Minibinder mutations against a winged helix-turn-helix protein

The surface this binder covers is a patch of hydrophobic strand residues, bordered by polar and charged side chains, on a winged helix-turn-helix domain-containing protein from Enterobacterales. Every structure and binding effect described here comes from computation, not from experiment.

Target sequence: MPNHIFFENNALLLKSRVLQLKGQNIVVALSKNQALLIYCLMNKINEKALLIEYIWPKQNHDLMEARYNQLIFKTRRALNDNGFPSDFILTLKGFGLCLNSDFFDMKEKSFDRDVYMRTQPFIL

Starting binder, a helical protein of 71 residues: MKRKLTPEERRRKRLMKRIFKRLLRLVKGKQSDIAELERLRAEIEANAGMFSRQDLEIFEIVMSHALRKAQ

Here is the predicted structure of the unmutated complex.
Amino acid sequence: MPNHIFFENNALLLKSRVLQLKGQNIVVALSKNQALLIYCLMNKINEKALLIEYIWPKQNHDLMEARYNQLIFKTRRALNDNGFPSDFILTLKGFGLCLNSDFFDMKEKSFDRDVYMRTQPFIL
Amino acid sequence: MKRKLTPEERRRKRLMKRIFKRLLRLVKGKQSDIAELERLRAEIEANAGMFSRQDLEIFEIVMSHALRKAQ
């Protein structure tokens, strides 16, 4: 487990196993794998298969599915018990997870739909 | 007491769900389908005023994954 986990933006600070929601001064201590899950989501690793591979590398996928579901449940509970919004982590059914950006502005600039639609990777 | 969704919120949810299912088929499919990706982009753009920033981010996440698999 990396002891050097660090990620920060304008709304969130993750340092080691401690996650802070800055605007509300809400803090939670996470387990090793809970912190790793949040780190992945903050770095736009969202698909279930990729999350499992990152958290439990080179493990049997069938065995990891139950652990993955339990990890999500426990992570949501830890967040909610410490004052984080109940929908802080969103389930993208059939795909994976993402963080709910409605609770914070992870980008200072406005979302540009024209740039979004034109700049999507379409390169083979 | 939970509040009922407005008709507008229900329409958004139904459209979001339909687009997401189409994106999932592309992610899980064995062949790239560039024409379907373009049709999905057009539908998202045509309904952009209905979607929140979070909705559009979700579409981006899944569409980006589908595009990487198409390569």

Binder Phe20, Leu24 and Val27 in helix 1 join Ile58, Ile61 and Val62 in helix 3 around target Leu92 and Phe95. Below, residues belong to the binder unless marked as the target's.

Problem: Do p.Leu24Phe and p.Leu56Val together make the binder stick better?

Solution: No, predicted binding is far worse. Leu24 rests against target Gly94 and Phe95, while Leu56 makes no steady contact. The candidate cannot be placed reliably, perhaps because the ring crowds that site, though the pairing obscures the cause.

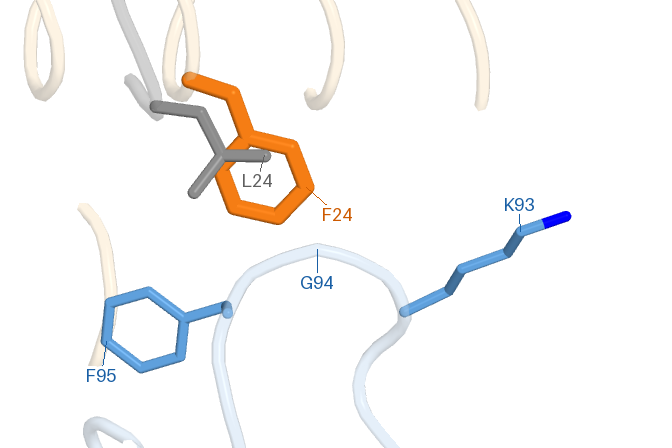
The p.Leu24Phe site, with the old side chain gray, the new one orange, and target Lys93, Gly94 and Phe95 blue. Only one of the repeated predictions is pictured each time, with dashes for its possible hydrogen bonds; the description keeps to bonds found in a majority of the models.

Problem: Does combining p.Ile58Gly with p.Leu67Tyr improve binding?

Solution: No, modelled binding is worse, and the binder's placement becomes uncertain. Ile58 lies against target Leu92, whereas Leu67 only grazes target Phe122. Glycine may cost both packing and helix stability, but tyrosine could also contribute.

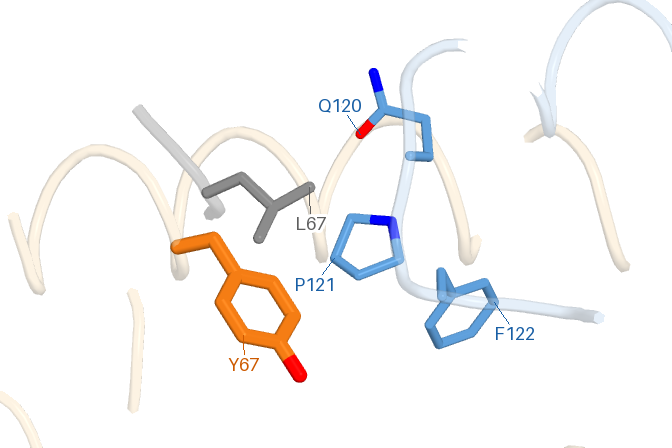
The p.Leu67Tyr site with target Gln120, Pro121 and Phe122.

Problem: Say whether p.Ile58Asp hurts or helps binding.

Solution: It hurts greatly in the prediction, leaving no dependable binding arrangement. Burying a charge beside target Leu92, where isoleucine sits, is probably costly.

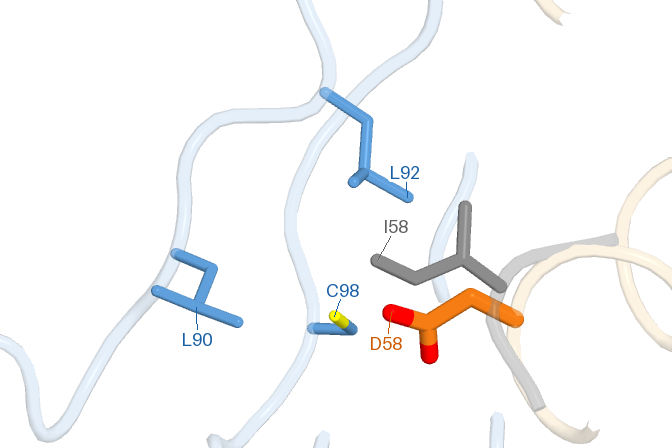
The p.Ile58Asp candidate laid onto the earlier pose, with target Leu90, Leu92 and Cys98.

Problem: Report the expected outcome of p.Gly49Ser with p.Gln54Leu, relative to the best design so far.

Solution: Binding is likely improved, and both mutations carry forward. In helix 3, Gln54 touches target Leu90 and Asn100 and hydrogen-bonds to target Ser101. In a shifted pose, leucine gives up the hydrogen bonds, keeps the packing and reaches target Asp102. Position 49, in helix 2, makes no steady contact either way. Better hydrophobic packing is plausible, but neither mutation is tested alone.

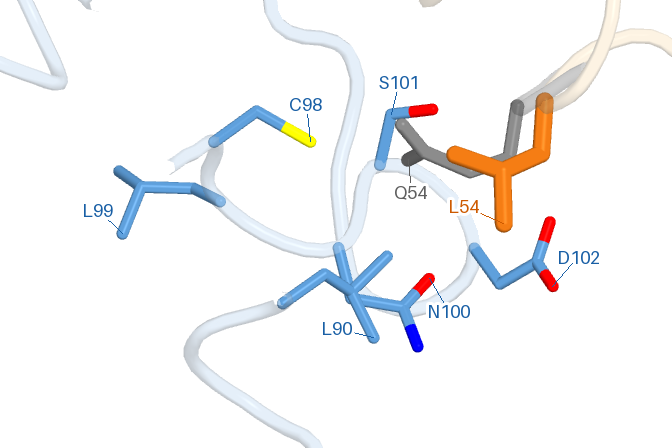
The p.Gln54Leu site with target Leu90, Asn100, Ser101 and Asp102.

Problem: In your view, does p.Phe20Ile make the binder stick better?

Solution: No, computed binding is far worse, with no convincing docked position. The smaller isoleucine presumably cannot replace the ring's contact with target Leu92.

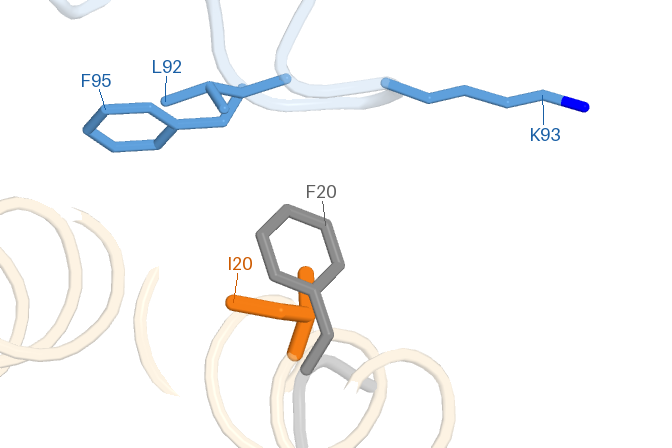
The p.Phe20Ile site with target Leu92, Lys93 and Phe95.

Problem: Does p.Arg53Ser improve binding?

Solution: No, it is predicted to be roughly neutral and is not kept. Arg53, in helix 3, brushes target Asp105; serine brushes target Asp102 and Arg113. The binder shifts and His65 leaves target Asn46, apparently at little cost.

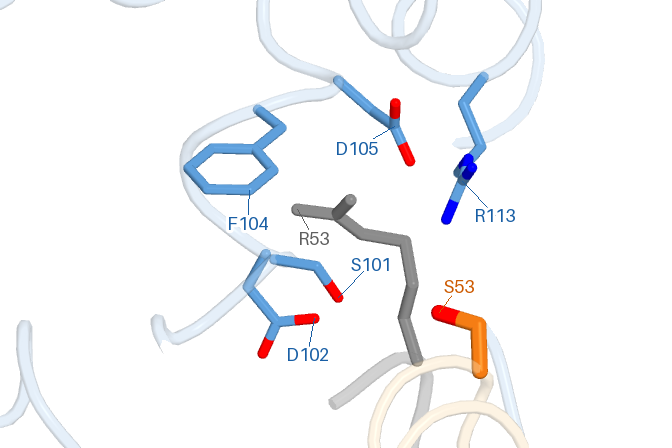
The p.Arg53Ser site with target Asp102, Asp105 and Arg113.

Problem: Say whether p.Met16Ala hurts or helps.

Solution: It helps predicted binding and is kept. Met16, in helix 1, has no steady partner, whereas alanine lightly touches target Phe122 and Ile123. As the pose shifts, Glu9 and Lys13 meet target Phe122, and Phe20 meets target Ile123. A small side chain may let that target loop approach.

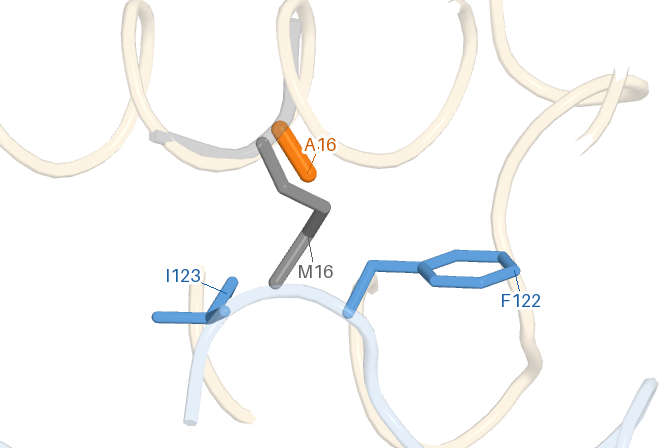
The p.Met16Ala site with target Phe122 and Ile123, the old binder laid onto the new pose.

Problem: Report the expected outcome of p.Arg12Ala.

Solution: Binding is likely improved, making this the best design so far. Arg12, in helix 1, leans on target Phe122, while alanine has no lasting contact. The contacts do not explain the gain.

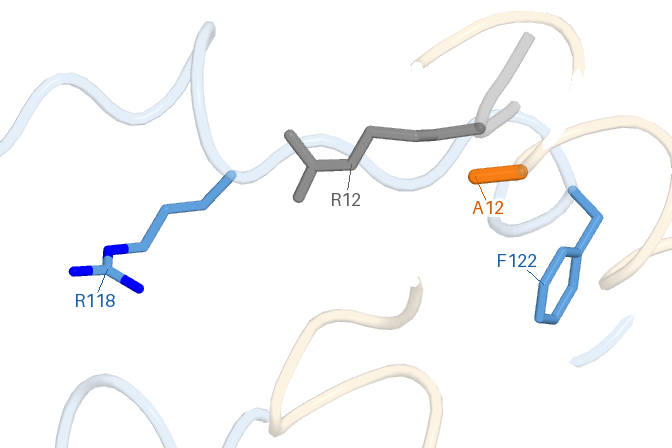
The p.Arg12Ala site with target Arg118 and Phe122.

Problem: Would you expect p.Leu67Arg to make the binder stick better?

Solution: No, modelled binding stays roughly where it was, and leucine remains. Neither side chain engages the target steadily from this helix 3 position. New contacts elsewhere, Arg53 with target Asp105 and His65 with target Asn46, bring no evident benefit.

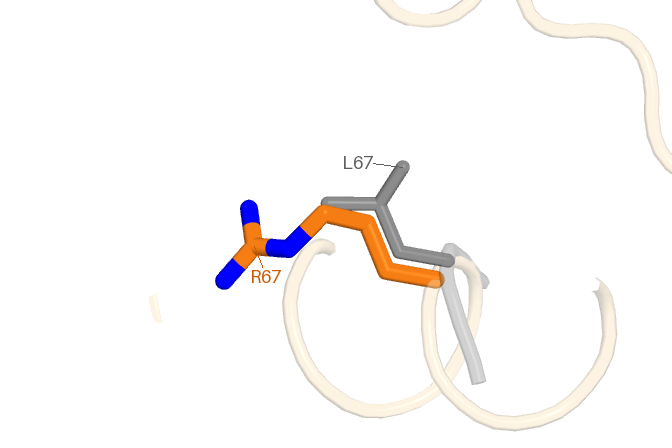
The p.Leu67Arg site, with no target residue near enough to draw.

Problem: Does p.Phe20Ile improve binding now that Ala12 and Ala16 are present?

Solution: No, predicted binding is again far worse. The binder sits differently, and isoleucine loses the contact with target Leu92, suggesting that the ring helps position the binder.

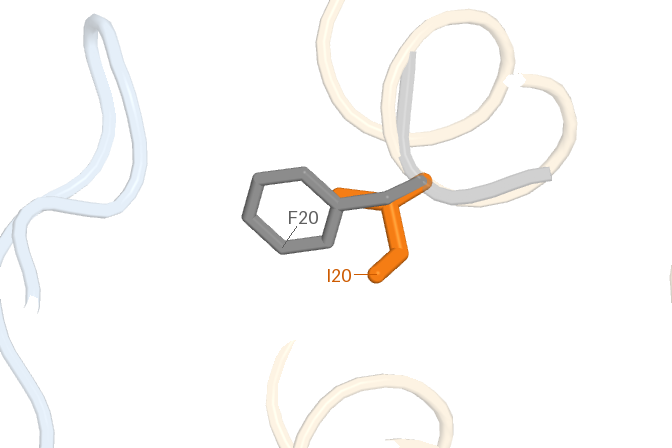
The p.Phe20Ile site, the old binder laid onto the new pose, with no target residue near enough to draw.

Problem: Say whether p.Asp55Asn with p.Ile58Val hurts or helps.

Solution: Neither, by prediction, and the pair is dropped. Position 55 keeps touching target Phe122. Valine retains target Leu92 while trading target Ile123 for Phe122, and Lys2 and Arg3 gain contacts. A smaller hydrophobic residue at 58 seems tolerable in this pairing.

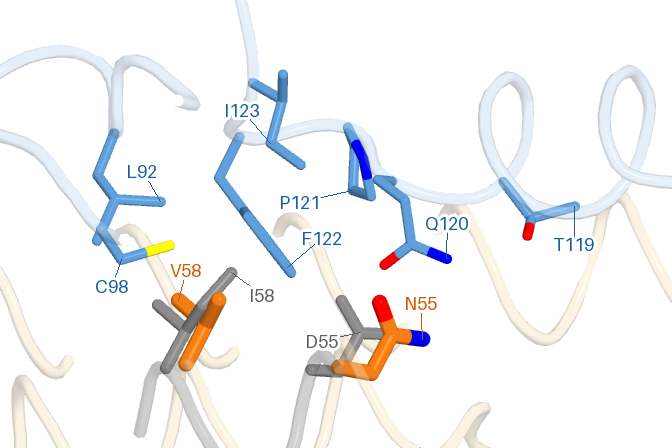
The p.Ile58Val and p.Asp55Asn sites with target Leu92, Phe122 and Ile123.

Problem: Report the expected outcome of p.Ala16Asp with p.Leu54Arg.

Solution: Binding is likely much impaired. Arg54 still touches target Leu90 and adds a salt bridge to target Asp102, but the pose shifts. Positions 16 and 55 lose target Phe122, Ile58 loses target Ile123, and Glu57 loses its hydrogen bond to target Ser101. Either new charge could be responsible.

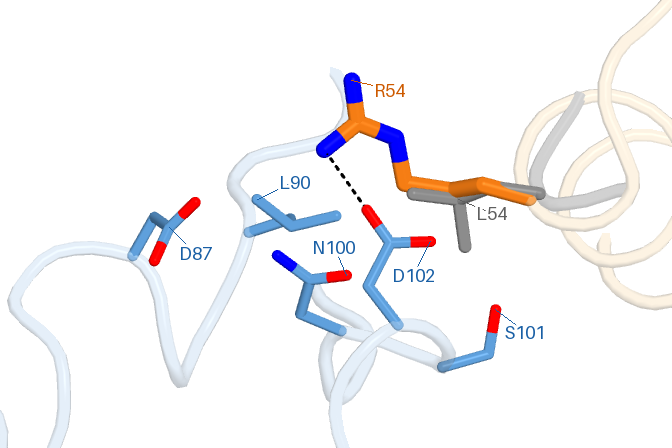
The p.Leu54Arg site with target Leu90 and Asp102, the old binder laid onto the new pose.

Problem: Do you think p.Ile61Leu makes the binder stick better?

Solution: No, computed binding is worse. Ile61 fits against target Asn46, Phe95 and Cys98; leucine keeps only the first. Despite gains at Lys28 and His65, isoleucine's branching seems to suit this site better.

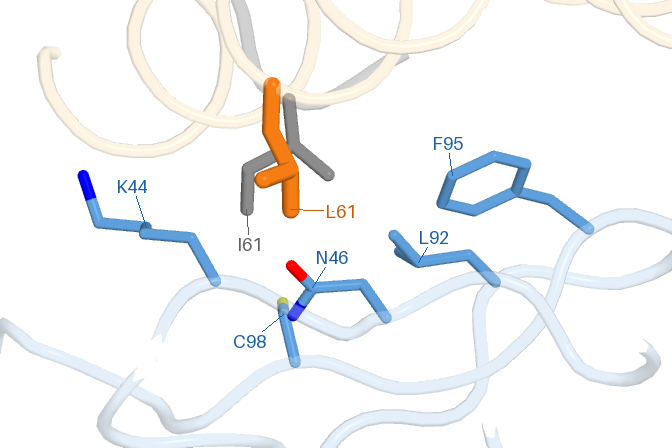
The p.Ile61Leu site with target Asn46, Phe95 and Cys98.

Problem: Does p.Leu54Asn improve binding?

Solution: No, predicted binding is far worse. Asparagine hydrogen-bonds to target Asn100 and Ser101 but leaves target Leu90, and Glu57 loses its bond to target Ser101. The new polar contacts apparently cannot repay the lost packing.

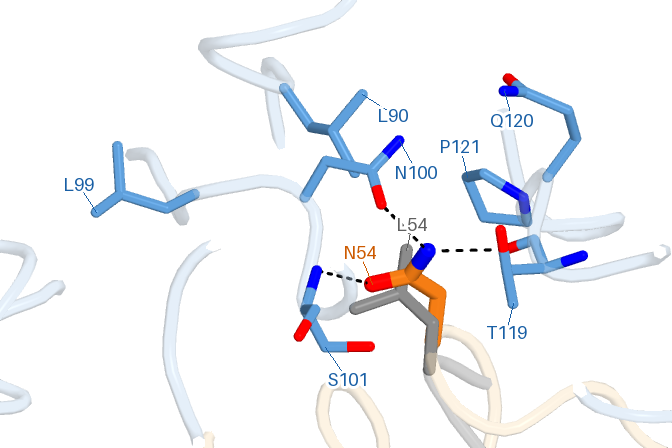
The p.Leu54Asn site with target Leu90, Asn100 and Ser101, the old binder laid onto the new pose.

Problem: Say whether p.Leu24Phe alone hurts or helps.

Solution: It hurts modelled binding severely, and no trustworthy pose emerges. With position 56 unchanged, this supports the idea that the ring is too bulky for leucine's place against target Gly94 and Phe95.

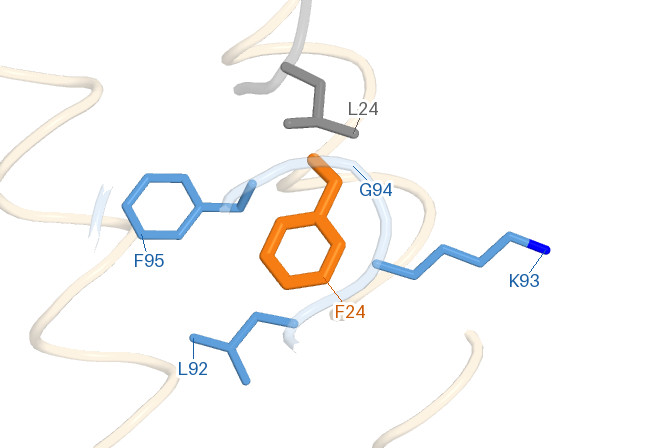
The p.Leu24Phe site with target Leu92, Gly94 and Phe95.

Problem: Report the expected outcome of p.Leu24Met.

Solution: Binding is likely impaired. Methionine still meets target Gly94 and Phe95, but Phe20 loses target Leu92. The flexible chain may fit more easily than a ring while still disturbing its neighbour.

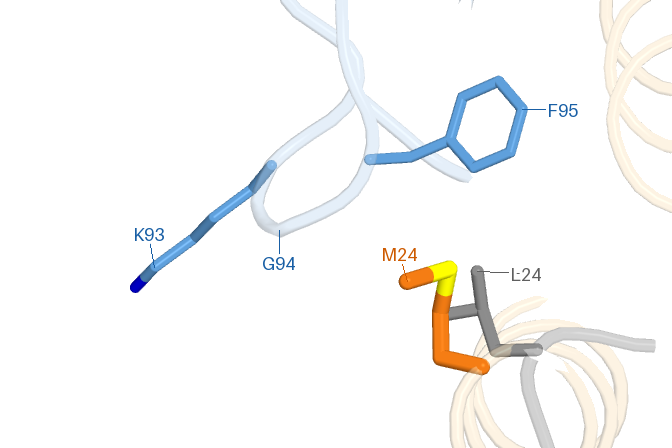
The p.Leu24Met site with target Lys93, Gly94 and Phe95.

Problem: Would p.Leu54Phe with p.Glu57His make the binder stick better?

Solution: No, predicted binding is far worse. Position 54 moves from target Leu90 to Asn100, and His57 lies against target Ser101 and Phe104 without glutamate's hydrogen bond. In the shifted pose, Arg53 loses its salt bridge to target Asp105. The two mutations' effects cannot be separated.

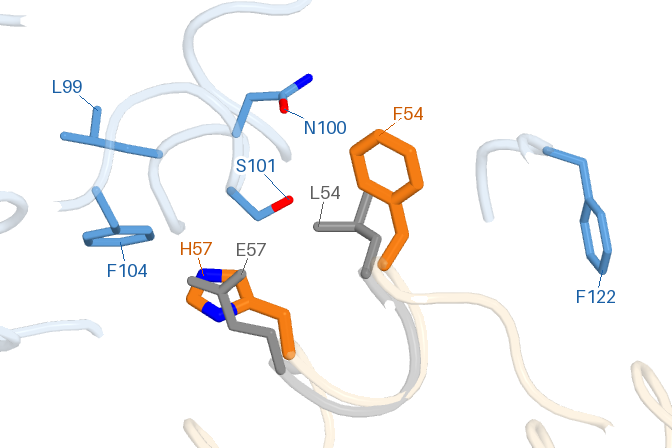
The p.Leu54Phe and p.Glu57His sites with target Asn100, Ser101 and Phe104, the old binder laid onto the new pose.

The best design overall carries p.Arg12Ala, p.Met16Ala, p.Gly49Ser and p.Gln54Leu. Its interface is confidently modelled, and its predicted binding ranks far above the start's.

Final sequence: MKRKLTPEERRAKRLAKRIFKRLLRLVKGKQSDIAELERLRAEIEANASMFSRLDLEIFEIVMSHALRKAQ

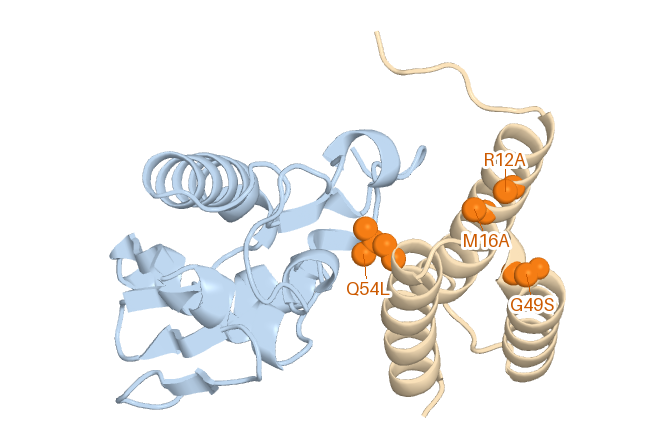
The final complex, with the target pale blue, the binder pale orange and side chains that differ from the start as orange spheres.

For this target, the predictions favor a closely fitted hydrophobic core: aromatic Phe20 and aliphatic Ile58 against target Leu92, Leu24 against target Gly94 and Phe95, and beta-branched Ile61 against target Phe95 and Cys98. Val27, Val62 and His65 also cover target Phe95, though no candidate varies them. Beside the core, the predictions favor leucine at 54 against target Leu90, and alanine at 12 and 16 near the target's Phe122 loop. Arg53 and Glu57 supply polar contacts, although the arginine appears replaceable.

The predictions argue against removing the ring at 20, placing a longer or bulkier residue at 24, putting aspartate at 58 or changing the branching at 61. They also disfavor trading hydrophobic packing at 54 for hydrogen bonds.